Client: The site on this Shewanella DUF2057 domain-containing protein combines strands, a few greasy side chains and several aspartates. How does a 63-residue minibinder satisfy backbone, hydrophobic surface and negative charge at once?

The target: MYRGILLAIGLVASGVSLADDFQVSSQITLQDELLGTPTLLVNQAQAEYVMLGEQYRFSVNVTQHNEAQVLVDFSLSGKGYDTQSQVLIDLDKAVVLDFDDQQFRFLINKVSG

The starting binder: PEKLIAKMRFRFPTENGFVDVNVYLVEKDGEKFYRARFPDGREYELPAKPLYERLLEIIEELQ

The predicted pose of the binder on its target:
């Protein structure tokens, strides 16, 4: 049985650096309502969660992909929403993902290196 | 000229396991849209809304 194992092994066994945190600066909007602008310090490949108000949970897991890019697993859940996606984005460059009345603005910096 | 903003992956549960759809956020002439590539090689250009529901509909048609 080899399906699914490759993805999990790739996330854990890919030589991910455990030395440093990322800073995730985010702005999260749902149906044109700003839910929050969390700034999170996260460890490599370790999920972090924050509540946006009382009704929504935003989670993020950042893994170094190469020298200039990170894989970001993120989710927004609550009040009938349950978005989970993975995106490959550049470090130090703001990106906006806008779909299904959800907007995620991310800027991810490596804290040390 | 077309610019790739982000490469994304959406995972959908199905009766026979998971289906992964590669989704590319693209910008052209100041307008953003999504290009979805399915495991069978088909590509679709999709609006940002609805996105998830449209992807699921296409997966169901591929059965």
């Amino acid at each position: 049985m080899y399906r699914g194992i490759l993805l999990a092994i790739g996330l854990v066994a890919s030589g991910v650096s455990l030395a440093d945190d990322f800073q995730v600066s985010s702005q999260i909007t749902l149906q044109d309502e700003l839910l929050g602008t969390p700034t999170l310090l996260v460890n490599q490949a370790q999920a972090e969660y924050v509540m946006l108000g009382e009704q929504y949970r935003f989670s993020v897991n950042v893994t170094q992909h190469n020298e200039a890019q990170v894989l970001v697993d993120f989710s927004l859940s609550g009040k009938g929403y349950d978005t989970q996606s993975q995106v490959l984005i550049d470090l130090d460059k703001a990106v906006v993902l806008d779909f299904d009345d959800q907007q995620f603005r991310f800027l991810i910096n490596k804290v040390s290196g | 000229p077309e610019k790739l903003i982000a490469k994304m992956r959406f995972r959908f549960p199905t009766e026979n396991g998971f289906v992964d759809v590669n989704v590319y956020l693209v910008e052209k002439d100041g307008e953003k849209f999504y290009r979805a590539r399915f495991p069978d090689g088909r590509e679709y250009e999709l609006p940002a809304k609805p996105l998830y529901e449209r992807l699921l509909e296409i997966i169901e048609e591929l059965q």

Consultant: We can compare each design with the template, meaning the best design so far. The structures and binding effects, however plausible, are computed rather than measured.

Client: The binder's loop residue Ala48 makes a backbone hydrogen bond with the target's Asp100. Does A48P give the target a stronger partner?

Consultant: No, a weaker one is predicted, with no reliable pose. Proline lacks an amide hydrogen and restricts the backbone, either of which could disturb that bond.

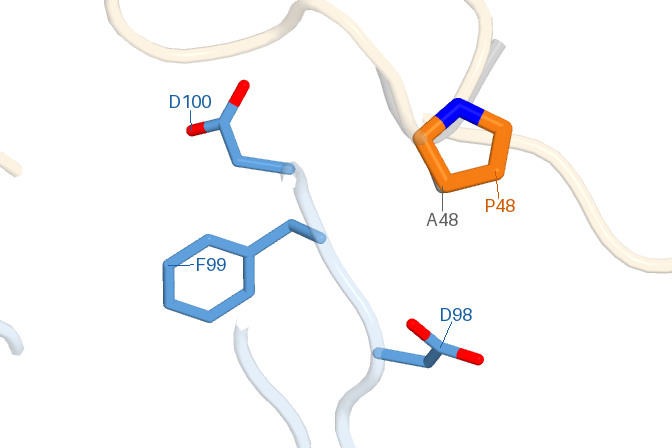
A48P near the target's Asp98, Phe99 and Asp100, with the old side chain gray, the new one orange and target residues blue. Dashes in these pictures mark polar contacts in a single prediction; only those that persist from model to model count as bonds in the text.

Client: In the binder's first strand, Lys7 and Arg9 pair with the backbone of target Leu88 and Gln86, while Leu25 in the second strand rests on target Leu97. True or false: K7F, R9E and L25V together cost binding.

Consultant: True, by prediction, and the pose becomes uncertain. Removing two positive charges and adding a negative one may suit this acidic site poorly, but no single substitution can be blamed.

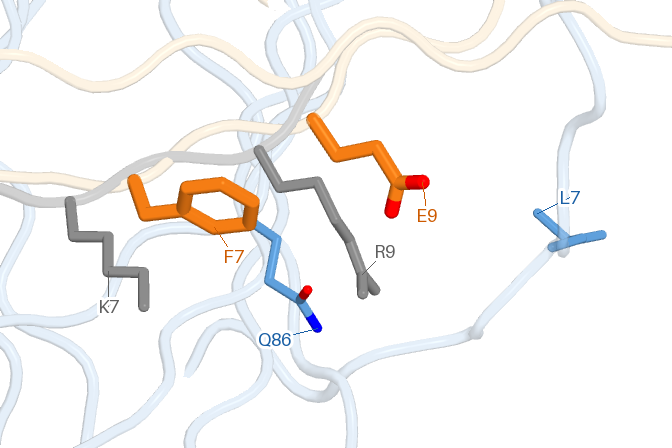
R9E and K7F, with the target's Leu7 and Gln86.

Client: Does K7L alone, at that backbone link to target Leu88, weaken binding?

Consultant: Yes, it is predicted to, and no dependable pose emerges. Leucine can make the same backbone bond, so the contacts do not explain the loss.

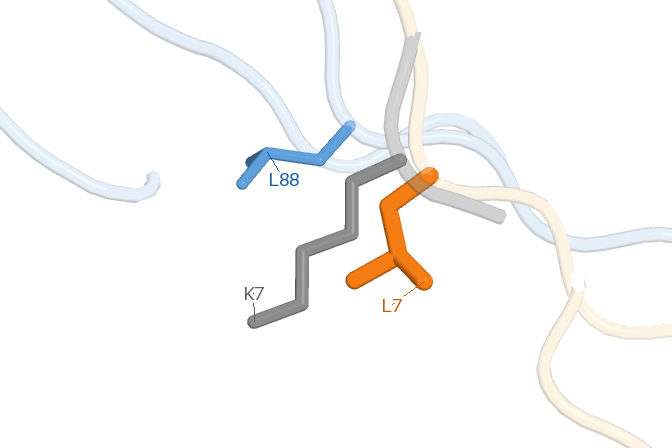
K7L beside the target's Leu88.

Client: Binder Leu25 touches target Leu97. In the binder's helix, Leu51 lies against target Phe99, and both Leu51 and Tyr52 bond to target Asp100 through their backbones. Do L25Y, L51K and Y52L make a stronger partner?

Consultant: No, the expected partner is weaker, its placement unclear. Lysine may cover Phe99 less well than leucine, though the three effects are inseparable.

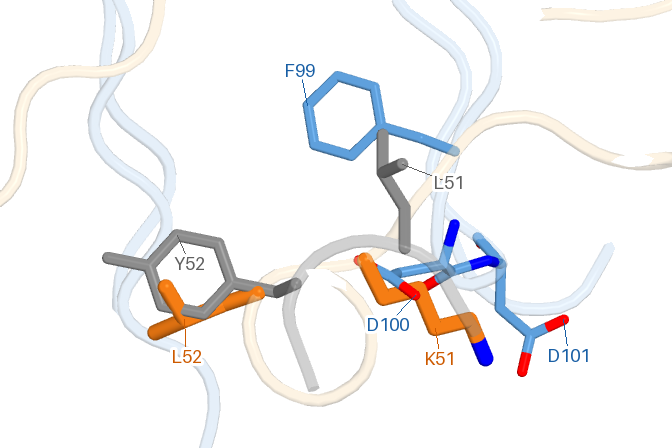
Y52L and L51K overlaid on the template's pose, with target Phe99, Asp100 and Asp101.

Client: True or false: Y52E, where the binder's backbone bonds to target Asp100, costs binding.

Consultant: True, binding is lost in the model, along with a trustworthy pose. A carboxylate so near Asp100 is probably repelled.

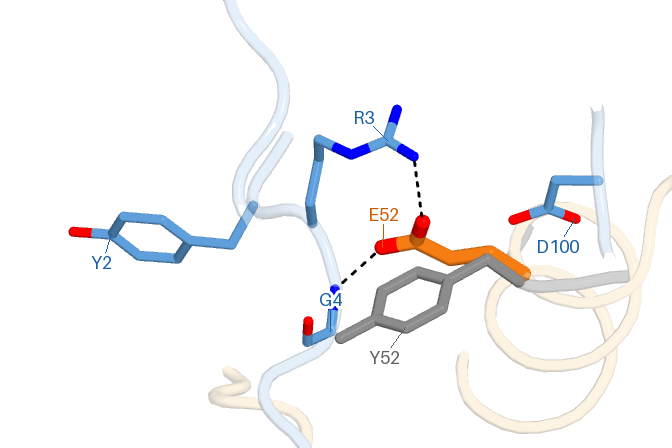
Y52E with the target's Tyr2, Arg3, Gly4 and Asp100.

Client: The binder's first-strand Phe10 sits on target Ser85 and Phe99, while its loop residues Ala48 and Pro50 respectively bond to and graze target Asp100. Do F10T, A48G and P50R weaken binding?

Consultant: Yes, the prediction is weaker, without a settled pose. Lost aromatic packing and a looser loop are both possible causes.

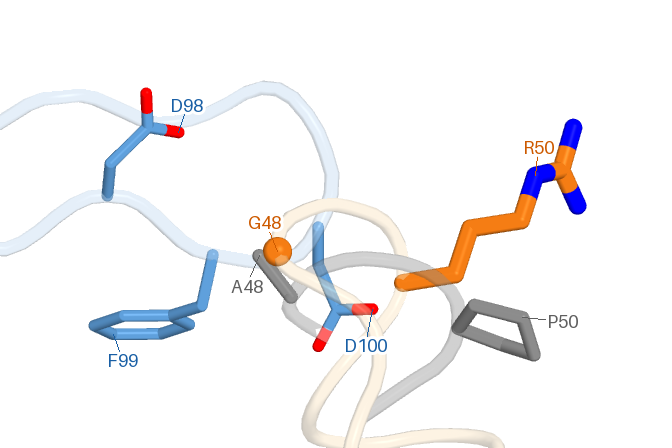
P50R and A48G overlaid on the template's pose, with target Asp98, Phe99 and Asp100.

Client: The binder's loop residue Lys49 lies against target Asp100 and forms a salt bridge with Asp101. Does K49F offer a stronger partner?

Consultant: No, a weaker one is computed, and its position is doubtful. An aromatic ring cannot replace that charge pairing.

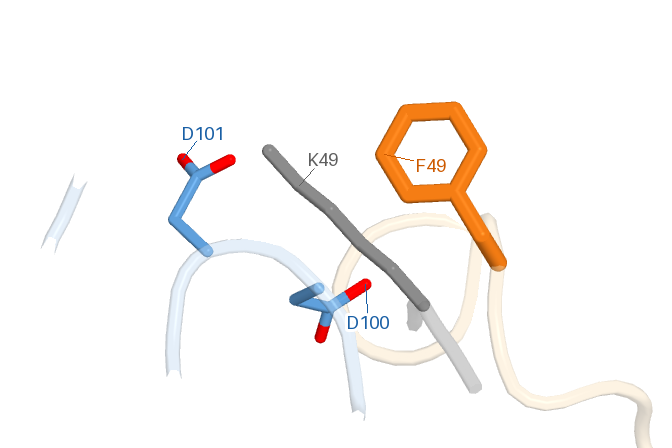
K49F beside the target's Asp100 and Asp101.

Client: True or false: K49M, at the same salt bridge, costs binding.

Consultant: True, as modelled, again with no firm pose. Methionine is long and flexible like lysine, so both results suggest that the charge matters.

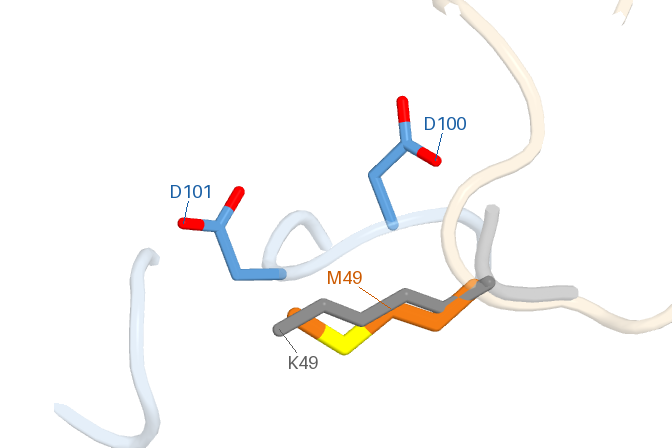
K49M beside the target's Asp100 and Asp101.

Client: Ala6, in the binder's first strand, only brushes target Val87, Leu88 and Leu97. Does A6G weaken binding?

Consultant: Yes, a loss is predicted, and the pose is unreliable. Such faint contacts explain little, but glycine may destabilize the strand.

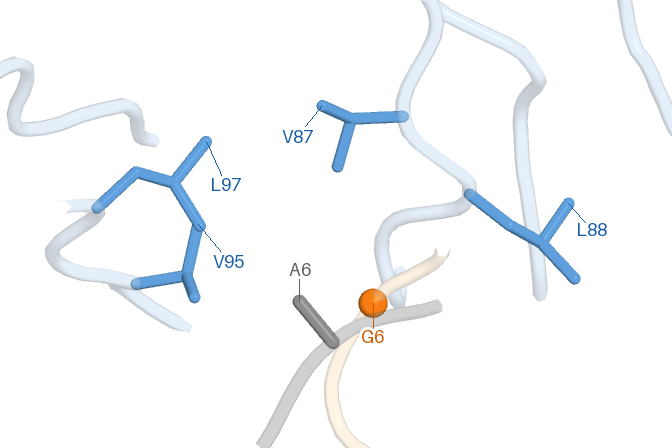
A6G with the target's Val87, Leu88, Val95 and Leu97.

Client: Returning to binder Lys7 and its backbone bond with target Leu88, does K7R make a stronger partner?

Consultant: No, a weaker one is expected, with no convincing placement. Arginine keeps the charge, so charge alone cannot account for the results here.

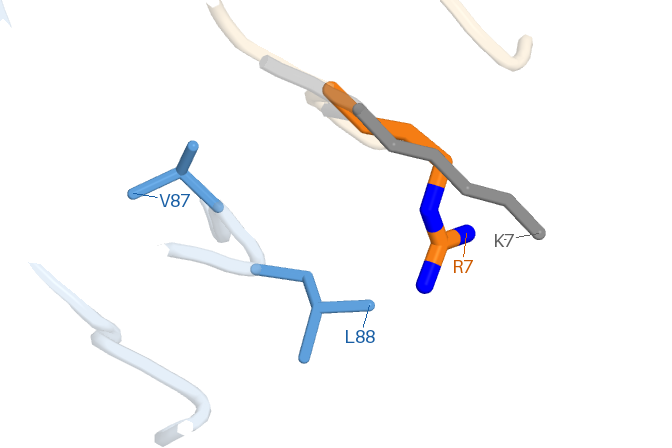
K7R overlaid on the template's pose, with target Val87 and Leu88.

Client: True or false: Y52R, at the helix's backbone bond to target Asp100, costs binding.

Consultant: False; it gains predicted binding and becomes the template. Arg52 keeps that bond and adds no steady contact. Since glutamate here does worse, a general attraction to the target's aspartates is a reasonable inference.

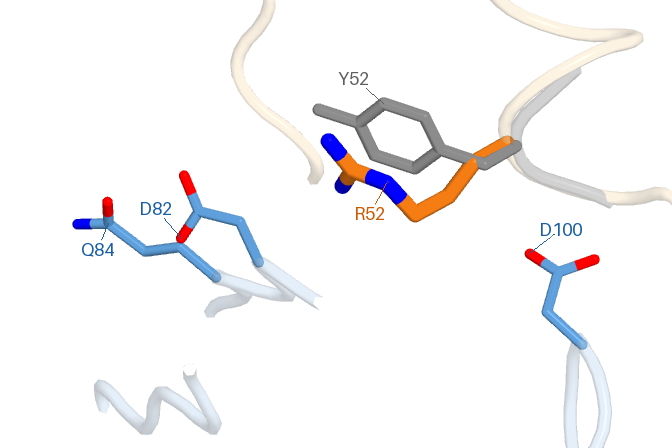
Y52R with the target's Asp82, Gln84 and Asp100.

Client: With Arg52 in place, binder Lys7 still pairs with target Leu88. Does K7R weaken binding now?

Consultant: Yes, it is still predicted to. Arg7 keeps the backbone bond and also leans on Leu88, so its contacts leave the decline unexplained.

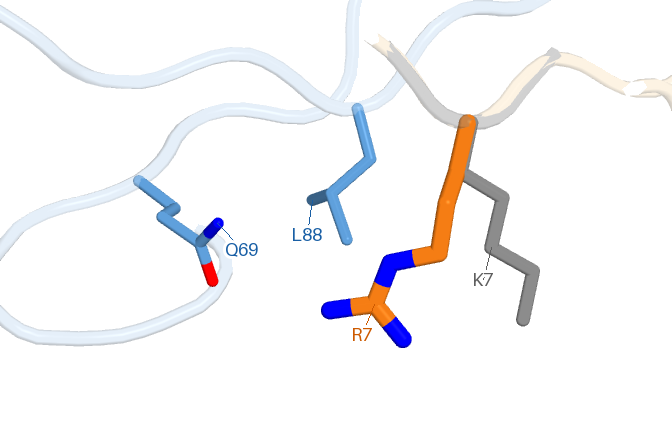
K7R with the target's Gln69 and Leu88.

Client: Binder Ala48, Pro50 and Leu51 gather around target Asp100, with Leu51 also on Phe99. Do A48M, P50K and L51H give a stronger partner?

Consultant: No, a far weaker one is predicted, with no credible pose. Together they may distort the turn into the helix that holds Asp100.

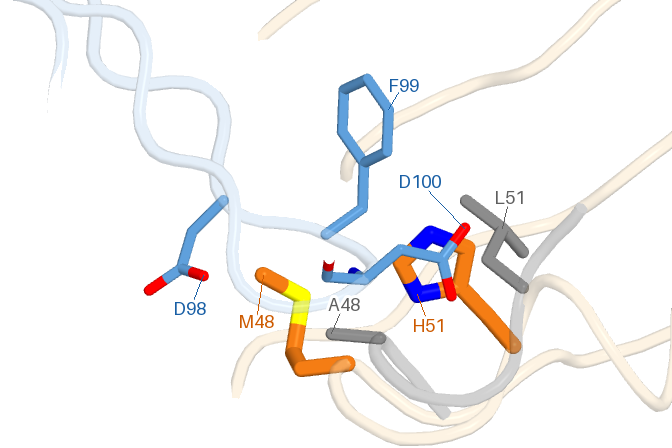
L51H and A48M overlaid on the template's pose, with target Asp98, Phe99 and Asp100.

Client: In this template, binder Leu25 just skims target Val96 and Leu97. True or false: L25F costs binding.

Consultant: True, in the model. Phe25 does settle against Leu97, but binder Arg9 loses a backbone hydrogen bond to target Ser85, and binder Phe10 loses its packing there. The larger ring may nudge the first strand away.

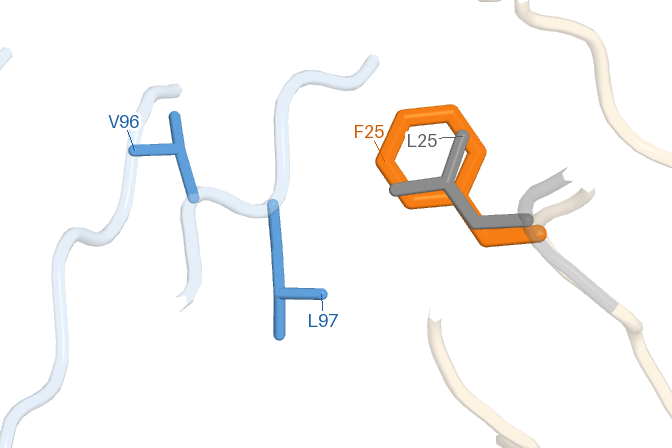
L25F beside the target's Val96 and Leu97.

Client: The binder's first-strand Met8 nestles among target Val87, Leu97 and Phe99, its Lys49 pairs with Asp101, and its Leu51 touches Phe99. Do M8F, K49F and L51S weaken binding?

Consultant: Yes, the predicted loss is large and the pose unresolved. K49F is already unfavorable alone in the starting binder, and the other two may disrupt the hydrophobic packing.

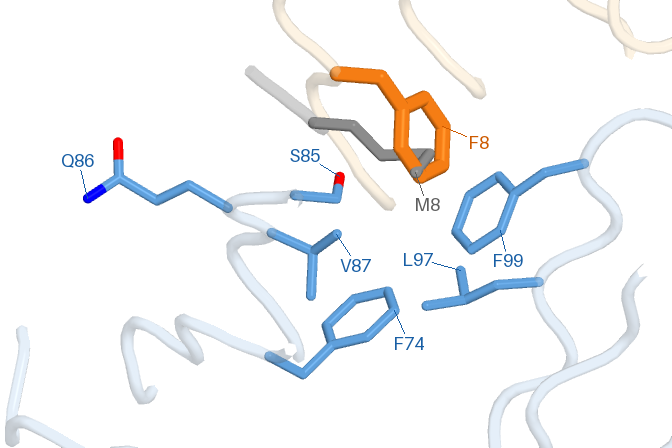
M8F with the target's Phe74, Ser85, Gln86, Val87, Leu97 and Phe99.

Client: Binder Phe10 covers target Ser85 and Phe99. Does F10A make a stronger partner?

Consultant: No, a much weaker one is computed, with no secure pose. A methyl group probably leaves that surface uncovered and offers nothing in exchange.

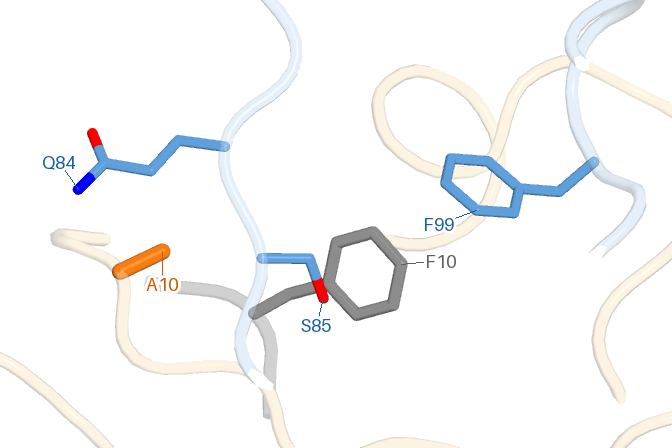
F10A overlaid on the template's pose, with target Gln84, Ser85 and Phe99.

Client: Along the binder's first strand, Lys7 pairs with target Leu88, Phe10 covers Ser85 and Phe99, and Pro13 has no steady contact. True or false: K7R, F10R and P13E together cost binding.

Consultant: False; the predicted gain is large, and this becomes the template. The pose shifts, sliding the strand pairing by two residues, so binder Arg7 bonds with target Gln86 and binder Arg9 with Gln84. Binder Arg10 lies on target Thr83 and hydrogen-bonds to Ser85 and the Gln84 backbone, while binder Glu13 has no steady partner. Binder Met8 trades target Val87 and Leu97 for Ser85, and binder Ala6 reaches Phe99. Arginine's reach and hydrogen bonding at position 10 may favor this alignment, but the credit belongs to the combination.

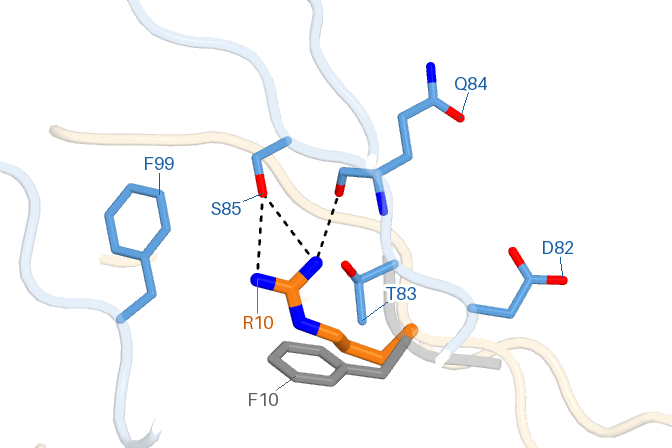
F10R with the old binder overlaid on the new pose, showing target Asp82, Thr83, Gln84, Ser85 and Phe99.

Client: Which design is best overall?

Consultant: That one, carrying K7R, F10R, P13E and Y52R. It is predicted to bind far better than the start, with a confidently modelled interface.

Its sequence: PEKLIARMRRRFETENGFVDVNVYLVEKDGEKFYRARFPDGREYELPAKPLRERLLEIIEELQ

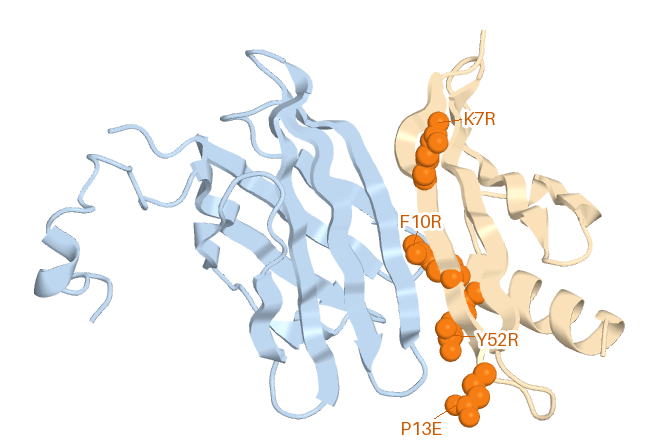
The whole final complex, with the target pale blue, the binder pale orange and the substituted side chains as orange spheres.

Client: So what does this target want from a binder?

Consultant: The predictions favor a strand whose positions 7, 9 and 11 pair with the backbone of target Gln86, Gln84 and Asp82, with a long hydrogen-bonding side chain at 10. Target Phe99 takes nonpolar cover from binder Ala6, Met8 and Leu25. Target Asp100 is held by hydrogen bonds from binder Tyr34 and the backbone at 51 and 52. Positive side chains suit binder position 49, now paired with target Asp98, and 52, now reaching target Gly80 and Tyr81.

In the earlier pose, the predictions disfavor glycine at binder position 6, lone substitutions of Lys7, alanine at 10, a bulky ring at 25, proline at 48, hydrophobic replacements at 49 and negative charge at 52.